A nanobody against an MliC family protein

The starting design was a nanobody of 118 residues, seated with its third binding loop (CDR3) against a hydrophobic patch on an MliC family protein from Bacteroidota. None of these binders was made or tested, and all structures and binding effects are computed predictions. Numbering runs sequentially along each chain, not by an antibody scheme.

Target sequence: MKNIILVSSLCFTSIFVACNHAPKTKPSSEGISKEKSETKEDLAPYTLTDNEGKTLTIEFNHKRDQVSLNFNGENIILRIEKPASGIWYKNDLYELRGKGNDVELTKEGKVIFTHNDEIITAEAKDKSGQTLYMEFNNTVRTATLTLGEETIELVDQKPASGMWYKNDHYEFRGKGEKVELSKDGKIIFQN

Starting nanobody: QVQLQESGGGLVQAGGSLRLSCAASGYTFSLYNMGWYRQAPGKEREFVAAITWDGSTYYADSVKGRFTISRDNAKNTVYLQMNSLKPEDTAVYYCAARSRGKIFKFYWGQGTQVTVSS

Co-folded model of the target and the binder:
């Protein structure tokens, strides 16, 4: 499954996050004073890809309220800022801003990396007029369903055809425009 | 939103073993990377082990070979089996979680004390 997905032109369909540039200050040096590879400090490395195939690897340092970025072979240490909303990390040269998983990295005010998840939204109504709201994140292969006041997060099961997402209690299946949501084996929505 | 509850801490002699458990509440446990951190008195919190949503495992060098992380998605629980314990392993151990769909949002447990006496 090569050229899939996401990292290509499909970012146009993703939820768009407007990123702002903050005034920059003189940077700290890349990395802490040591150049040696360090032990893993995060639950898992997370790698984002832009539309040119460049990667940004993110590792959190919770004890110092920092993130370590690897981009184009550079190691960049940023400190957390206190935004009104979204995410914001910076040092004197670099700034990482965004919302959700959508981020923009700037160097001295110039954008050098942008990532947007591929988000596709849909709705369905059943015969009683109930609406199921569906948000598919094709980048991480998840679905978020809203039915009434309940929000349900599901994981793609990678079927050969159609749609199949589930978690421990819910199963969502679909083909064409037909969808079905069940909870513990009982259908709670179908169109 | 995930809530995490650790258990299994206690006092143990050097060379002994303990098994920590972390029960997660939520319907979407299978979306989460899970892990353990620890914090000794007067020291900063440090990474111990992680298990990804798809089962890959990672360990800090100081515990590799002695500690084993595992998960049981049917029970929404992650485990840390700690063998060959040393006094240096004494710390409060915290369960942590991060959804692969919201990479900047971390959830933390309350912590459980592990004390390894010589």
């Amino acid at each position: 499954m090569k050229n899939i997905i996401l990292v290509s032109s499909l970012c146009f369909t993703s939820i768009f996050v407007a990123c702002n540039h903050a005034p920059k200050t003189k940077p700290s040096s890349e990395g802490i004073s040591k150049e040696k590879s360090e032990t893993k400090e995060d639950l898992a490395p997370y790698t984002l890809t832009d539309n040119e195939g460049k990667t940004l690897t993110i590792e959190f340092n919770h004890k110092r309220d920092q993130v370590s970025l690897n981009f184009n072979g550079e190691n960049i240490i940023l400190r957390i800022e206190k935004p009104a909303s979204g995410i914001w990390y910076k040092n004197d040269l670099y700034e990482l801003r965004g919302k959700g998983n959508d981020v923009e990295l700037t160097k001295e005010g110039k954008v050098i990396f942008t990532h947007n998840d591929e988000i596709i939204t849909a709705e369905a109504k059943d015969k009683s007029g109930q609406t199921l709201y569906m948000e598919f994140n094709n980048t991480v292969r998840t679905a978020t369903l809203t039915l009434g006041e309940e929000t349900i997060e599901l994981v793609d099961q990678k079927p050969a055809s159609g749609m199949w997402y589930k978690n421990d209690h819910y199963e969502f299946r679909g083909k064409g425009e037909k969808v079905e949501l069940s909870k513990d084996g009982k259908i709670i929505f179908q169109n | 939103q995930v809530q995490l509850q650790e258990s299994g801490g206690g006092l143990v002699q050097a060379g002994g073993s303990l098994r920590l458990s972390c029960a997660a509440s939520g319907y979407t446990f299978s979306l989460y990377n899970m892990g353990w951190y620890r914090q000794a008195p007067g020291k900063e919190r440090e990474f111990v082990a992680a298990i990804t949503w798809d089962g890959s495992t990672y360990y800090a060098d100081s515990v590799k070979g002695r500690f084993t992380i595992s998960r049981d998605n049917a029970k929404n629980t992650v485990y840390l089996q700690m063998n060959s314990l040393k006094p240096e392993d004494t710390a409060v151990y915290y369960c942590a979680a991060r959804s692969r769909g919201k990479i900047f949002k971390f959830y933390w447990g309350q912590g459980t004390q592990v004390t390894v006496s010589s």

In CDR3, the binder's Phe104 nestled among the target's Phe60, Ile87, Tyr89, Leu96 and Val103, while its Ile103 lay against target Tyr46, Leu48 and Asn101. The binder's Tyr37 and Phe47, both framework residues, covered the target loop from Lys40 to Leu43, and its CDR1 reached target Glu153 and Val155. Each candidate below carried one or more swaps in the binder and was compared with the running best, initially this design.

The first candidate carried p.Phe106Tyr, and the predicted consequence was greatly weakened binding. In CDR3, Phe106 had rested on the target's Leu43, Phe60 and His62. Tyrosine adds only a hydroxyl, but the variant could not be placed reliably, so no contacts explained the loss.

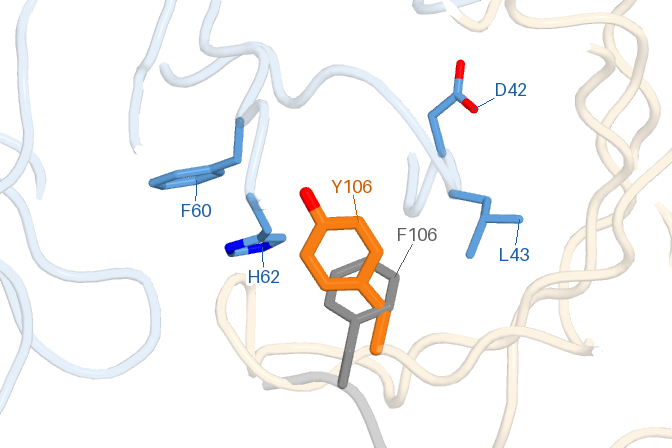
The p.Phe106Tyr swap near target Asp42, Leu43, Phe60 and His62, with the old side chain gray, the new one orange and target residues blue. The close-ups each come from a single predicted structure, whose polar contacts are dashed; a bond that most other predictions lack is treated as absent in the text.

Predicted binding for the p.Leu31Thr and p.Asn33Ser variant seemed weaker than for the running best. Leu31 had pressed against the target's Glu153 and Val155, which the shorter threonine only grazed. Ser33 lost asparagine's faint contact with target Leu43 and Ala44, and the pose shifted. Shortening these two CDR1 side chains plausibly left too little surface against the target.

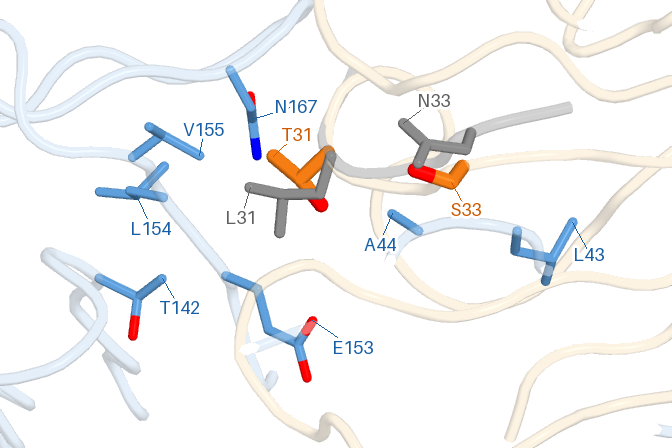
The p.Leu31Thr and p.Asn33Ser swaps near target Leu43, Ala44, Glu153 and Val155.

Next came p.Thr28Ala; modelled target binding was enhanced. Thr28, in CDR1, had leaned on the target's Glu153, whereas alanine merely brushed Glu153, Val155 and Asn167. The contacts did not explain the gain, though evidently the threonine was dispensable. This candidate became the running best.

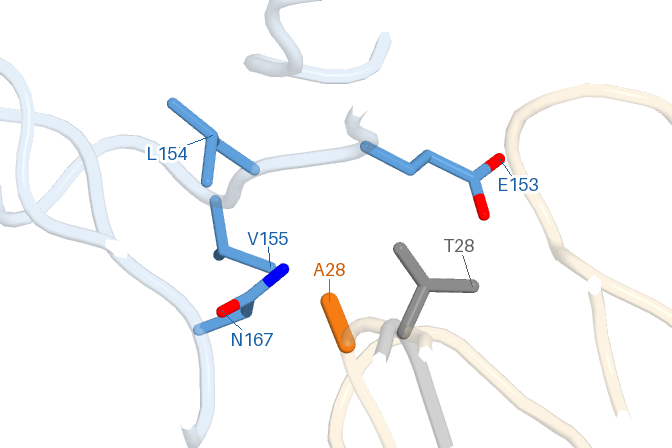
The p.Thr28Ala swap near target Glu153, Val155 and Asn167.

The variant with p.Ser30Asn, p.Ala50Gly and p.Gly101Ser was assessed next, and its predicted binding was stronger than that of the running best. Binder position 30 still skimmed target Val155, and position 101 kept its backbone hydrogen bond to target Asn101. In CDR2, Gly50 gave up most of alanine's contact with target Leu43, but the binder's Tyr58 now packed there, and its Tyr37 gained hydrogen bonds to target Asp42 and the Leu43 backbone. Removing a methyl group may have let that loop settle differently, although no single swap could be credited. All three were carried forward.

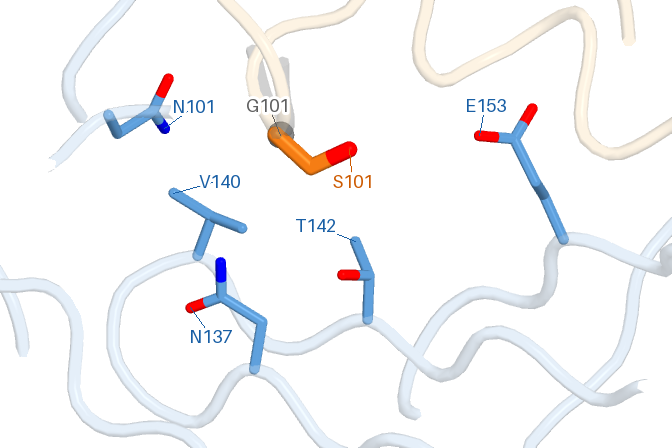
The p.Gly101Ser swap near target Asn101, Asn137, Val140 and Thr142.

Combining p.Tyr27Phe with p.Gly35Asp was predicted to weaken binding sharply. Tyr27 had rested on the target's Tyr170, and Gly35 had lain just within reach of target Leu43. No dependable pose emerged. A charged side chain might fit poorly beside that leucine, but the two swaps could not be separated.

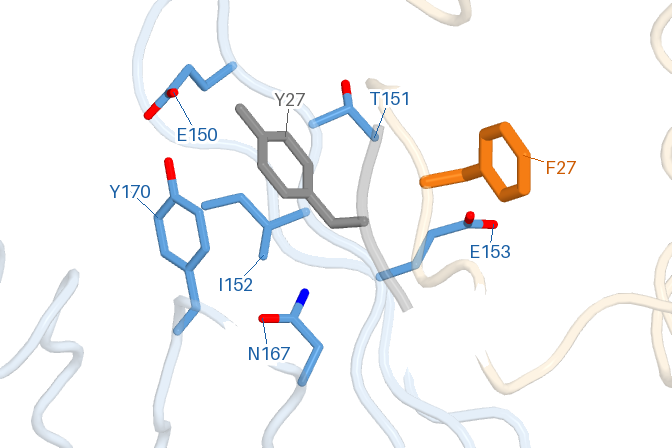
The p.Tyr27Phe swap, laid onto the earlier design's pose, near target Thr151, Glu153, Asn167 and Tyr170.

For p.Tyr59Asn, p.Arg98Lys and p.Ser101Asp together, computed binding looked far weaker than for the running best. The pose moved, and Asn59 lost tyrosine's light touch on target Lys40. Lys98 formed a salt bridge with target Asp42 but lacked arginine's packing on Leu43 and Phe60, while Asp101 added contact with target Val140. Elsewhere, the binder's Tyr32 and Tyr37 lost their hydrogen bonds to target Glu153 and Asp42, respectively. New charge pairing apparently could not repay the disruption.

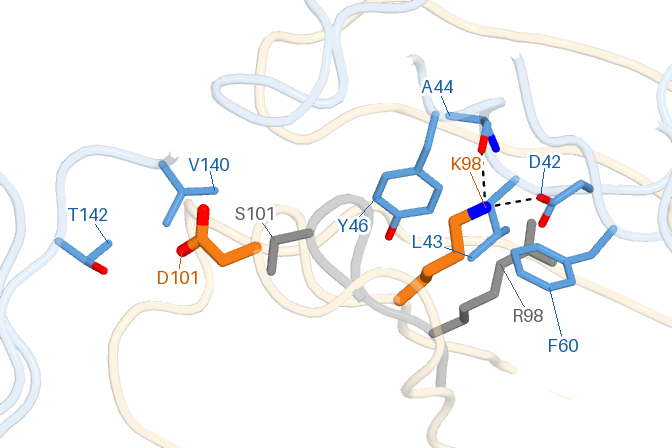
The p.Arg98Lys and p.Ser101Asp swaps near target Asp42, Leu43, Phe60 and Val140.

The following candidate carried p.Tyr32Arg, p.Trp53Asn and p.Phe104His; predicted binding was greatly diminished. In a shifted pose, Arg32 lay on target Tyr46 instead of hydrogen bonding to Glu153, and position 53 had no lasting contact before or after. His104 still reached target Phe60 and Ile87 but left Ile58, Tyr89, Leu96 and Val103. A smaller, more polar ring probably suited this greasy pocket poorly.

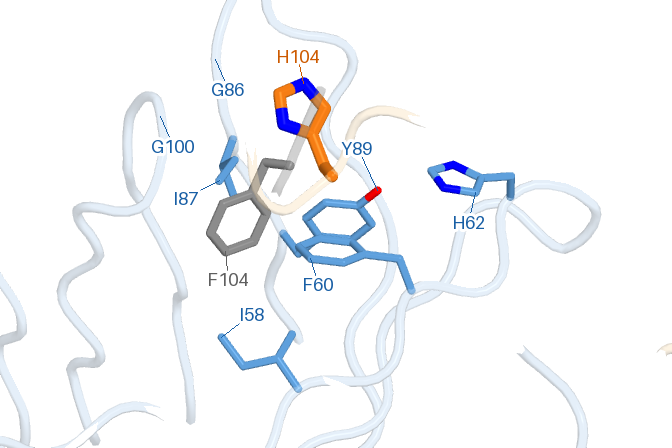
The p.Phe104His swap near target Ile58, Phe60, Ile87 and Tyr89.

When p.Tyr27Lys, p.Tyr32Arg and p.Arg100Pro were assessed together, modelled binding was weaker than that of the running best. Lys27 left the target's Tyr170, and Arg32 again made no hydrogen bond to target Glu153. Pro100 still met target Asn101 and Val140, but lost arginine's hydrogen bonds to Tyr46 and the Val140 backbone. Proline has no backbone NH to donate, which may have contributed.

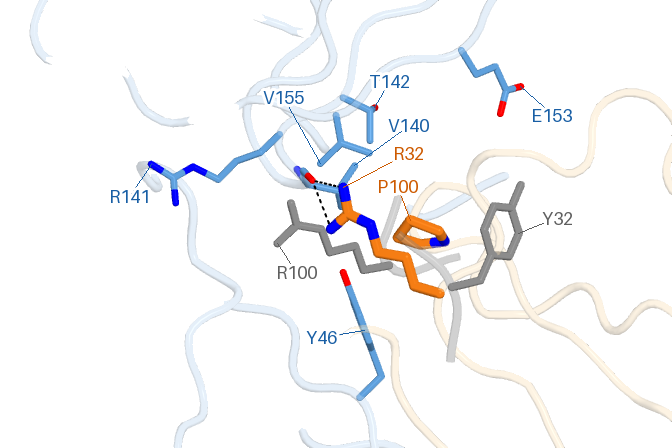
The p.Arg100Pro and p.Tyr32Arg swaps near target Tyr46, Val140 and Glu153.

The predicted consequence of pairing p.Asn33Val with p.Phe106Tyr was strengthened binding. Val33 packed against the target's Leu43, which asparagine had scarcely reached, matching one nonpolar side chain with another. Tyr106 kept phenylalanine's contacts and added a hydrogen bond to target Asp42. Since the same tyrosine had fared badly in the starting design, its effect seemed to depend on Val33, the earlier swaps, or both. This became the running best.

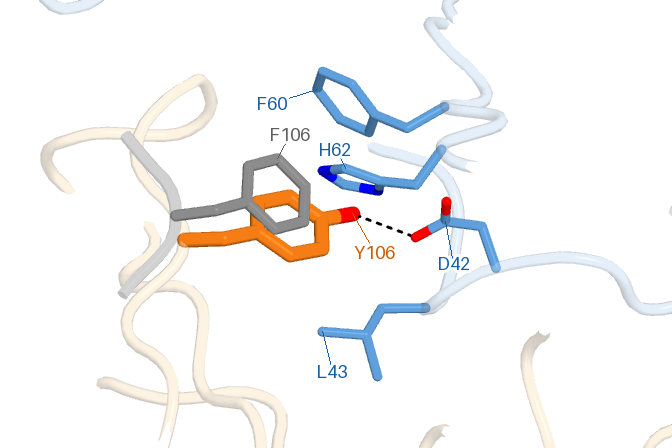
The p.Phe106Tyr swap near target Asp42, Leu43, Phe60 and His62.

Expected binding for the p.Tyr27Phe, p.Leu31Met and p.Ser99Met variant seemed much weaker than for the running best. Phe27 lost the backbone hydrogen bond that tyrosine had made with target Asp168. Met31 kept target Thr142 and Val155 but let go of Glu153, and Met99 lost serine's slight contact with that glutamate. CDR1 thus appeared looser, though these modest changes hardly explained so large a drop.

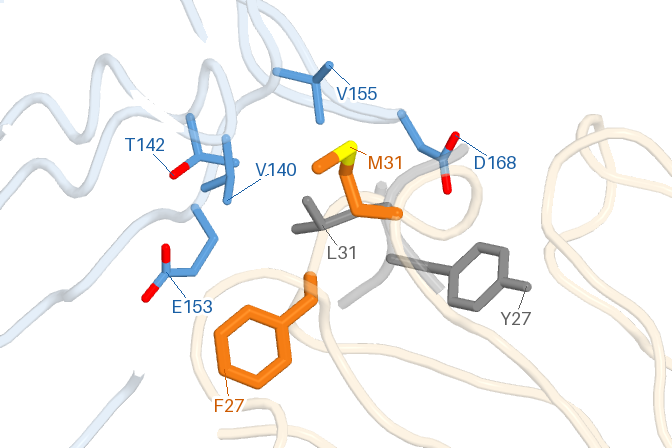
The p.Leu31Met and p.Tyr27Phe swaps near target Thr142, Glu153, Val155 and Asp168.

Then came p.Leu31Thr with p.Gly35Leu; computed binding was severely diminished, and no trustworthy pose was found. Leu31 had spanned the target's Thr142, Glu153 and Val155, while Gly35 had sat beside target Leu43. With both aspartate and leucine at position 35 accompanying a lost pose, lack of room seemed a likelier cause than charge alone.

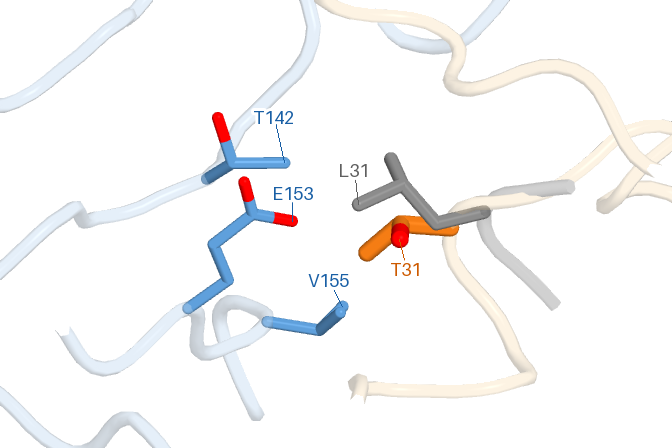
The p.Leu31Thr swap near target Thr142, Glu153 and Val155.

The p.Ile103Val and p.Phe104Trp variant was assessed next, with predicted binding below that of the running best. The binder's Val103, one carbon shorter than isoleucine, no longer reached target Leu48. Trp104 retained all of phenylalanine's pocket partners and added a hydrogen bond to the backbone of target Gly100, but the binder's Arg98 came off target Phe60. The larger ring may have displaced its neighbors, or the shorter residue 103 may have been responsible.

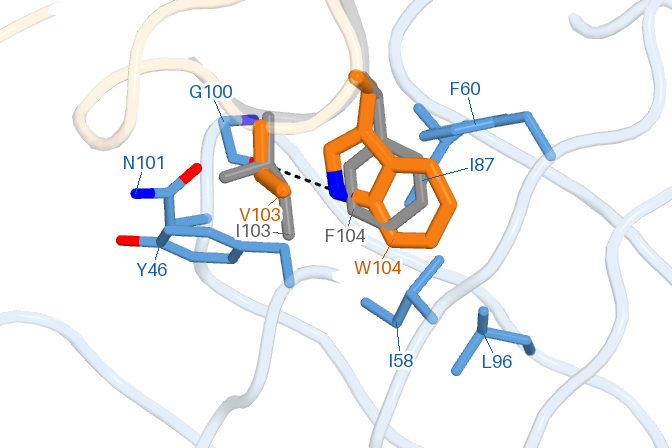
The p.Phe104Trp and p.Ile103Val swaps near target Tyr46, Phe60, Ile87 and Gly100.

On its own, p.Thr52Glu had the predicted consequence of weakened binding. In CDR2, glutamate packed on the target's Ala44, which threonine had only brushed. However, the binder's Tyr58 lost both its packing on target Leu43 and its hydrogen bond to the Ala44 backbone. The longer, charged side chain seemed to gain a contact at the expense of better ones nearby.

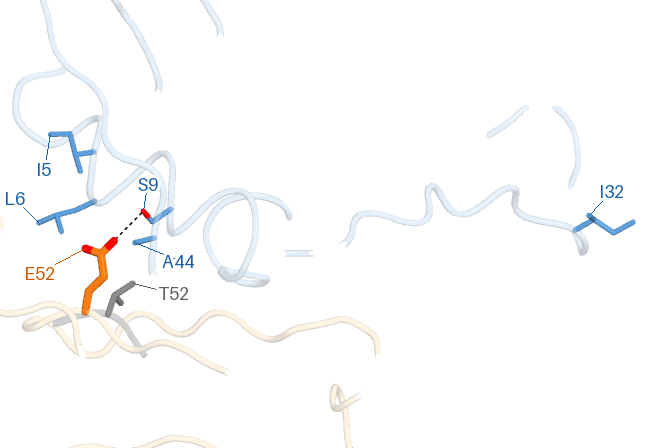
The p.Thr52Glu swap near target Ala44, with Ile5, Leu6, Ser9 and Ile32 also drawn.

With p.Gly35Ser, p.Trp53Tyr and p.Phe104Trp, modelled binding seemed far below that of the running best, and no pose could be trusted. Trp53 had made no persistent contact, and Trp104 had already fitted the pocket in another candidate. Suspicion therefore fell on position 35, where even serine might crowd the space by target Leu43.

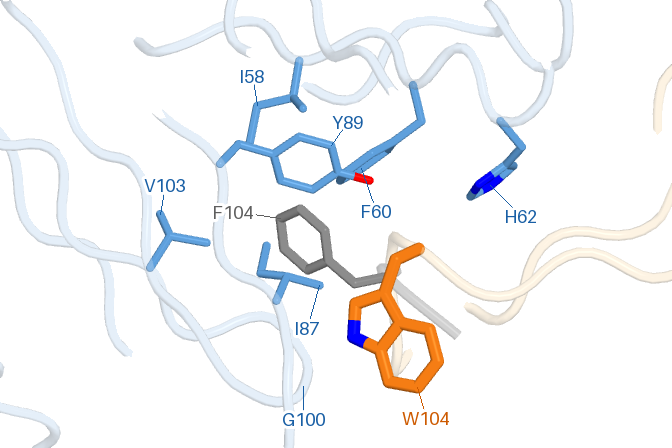
The p.Phe104Trp swap near target Ile58, Phe60, Ile87 and Tyr89.

Another candidate joined p.Ala28Leu, p.Ser99Met and p.Phe104Gln; predicted binding was greatly diminished. The pose shifted, with Leu28 and Met99 firming up faint contacts on target Val155 and Glu153, respectively. Gln104 hydrogen bonded to target Tyr89 but, of phenylalanine's packing partners, kept only Phe60. As with histidine, a polar bond probably could not replace a well-filled hydrophobic pocket.

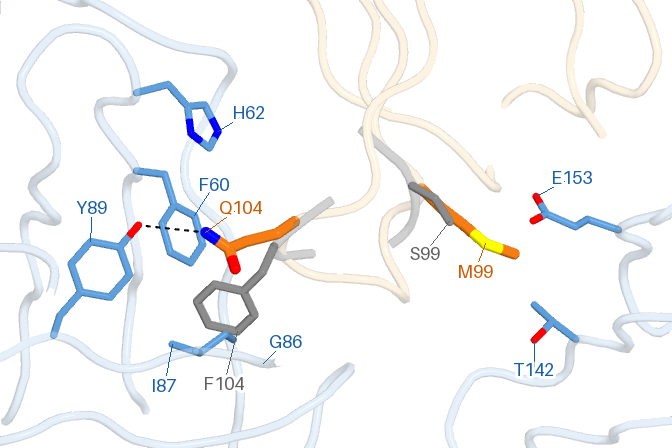
The p.Phe104Gln and p.Ser99Met swaps near target Phe60, Ile87, Tyr89 and Glu153.

The variant with p.Leu31Ile and p.Gly50Ala was also assessed, and its computed binding was weaker than that of the running best. Ile31, branched closer to the backbone than leucine, kept target Thr142 and Val155 but missed Glu153. Ala50 regained its packing on target Leu43, while the binder's Tyr58 lost its hold on Leu43 and Ala44. This echoed the earlier change at position 50, suggesting that glycine left room for Tyr58.

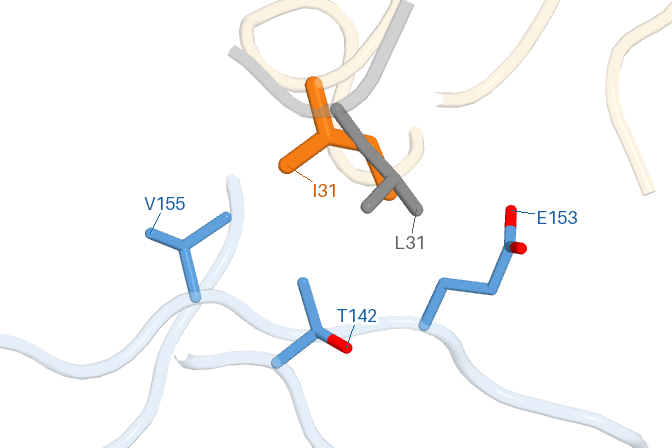
The p.Leu31Ile swap near target Thr142, Glu153 and Val155, with the old binder laid onto the new pose.

The best design overall carried p.Thr28Ala, p.Ser30Asn, p.Asn33Val, p.Ala50Gly, p.Gly101Ser and p.Phe106Tyr. It was predicted to bind far better than the starting design, with a confidently modelled interface.

Final nanobody: QVQLQESGGGLVQAGGSLRLSCAASGYAFNLYVMGWYRQAPGKEREFVAGITWDGSTYYADSVKGRFTISRDNAKNTVYLQMNSLKPEDTAVYYCAARSRSKIFKYYWGQGTQVTVSS

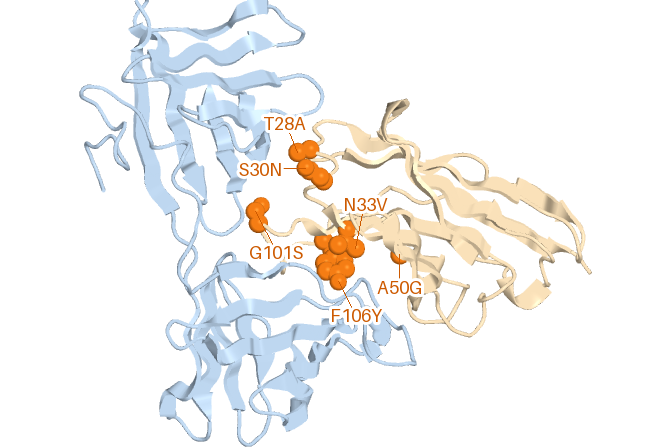
The whole final complex, with the target pale blue, the binder pale orange and side chains that differ from the start shown as orange spheres.

For this target, the predictions favored a nonpolar core in CDR3: the binder's Phe104 in the pocket around target Phe60, Ile87 and Tyr89, Ile103 long enough to reach target Leu48, and Arg98 and Arg100 hydrogen bonding to the target's backbone. Around target Asp42, Leu43 and Ala44, they favored a small hydrophobic Val33 and tyrosines at binder positions 37, 58 and, in this setting, 106, whose rings packed while the residues also formed hydrogen bonds. Glycines at 35 and 50 appeared to leave the necessary room. In CDR1, they favored Leu31 and Tyr32 against target Glu153, Tyr27 beside target Asp168, and alanine over threonine at 28.

The predictions argued against polar side chains at binder position 104, any side chain at 35, glutamate at 52 and replacing Leu31, although of these only the glutamate was tried in isolation. Above all, they favored new contacts that left the neighboring ones intact.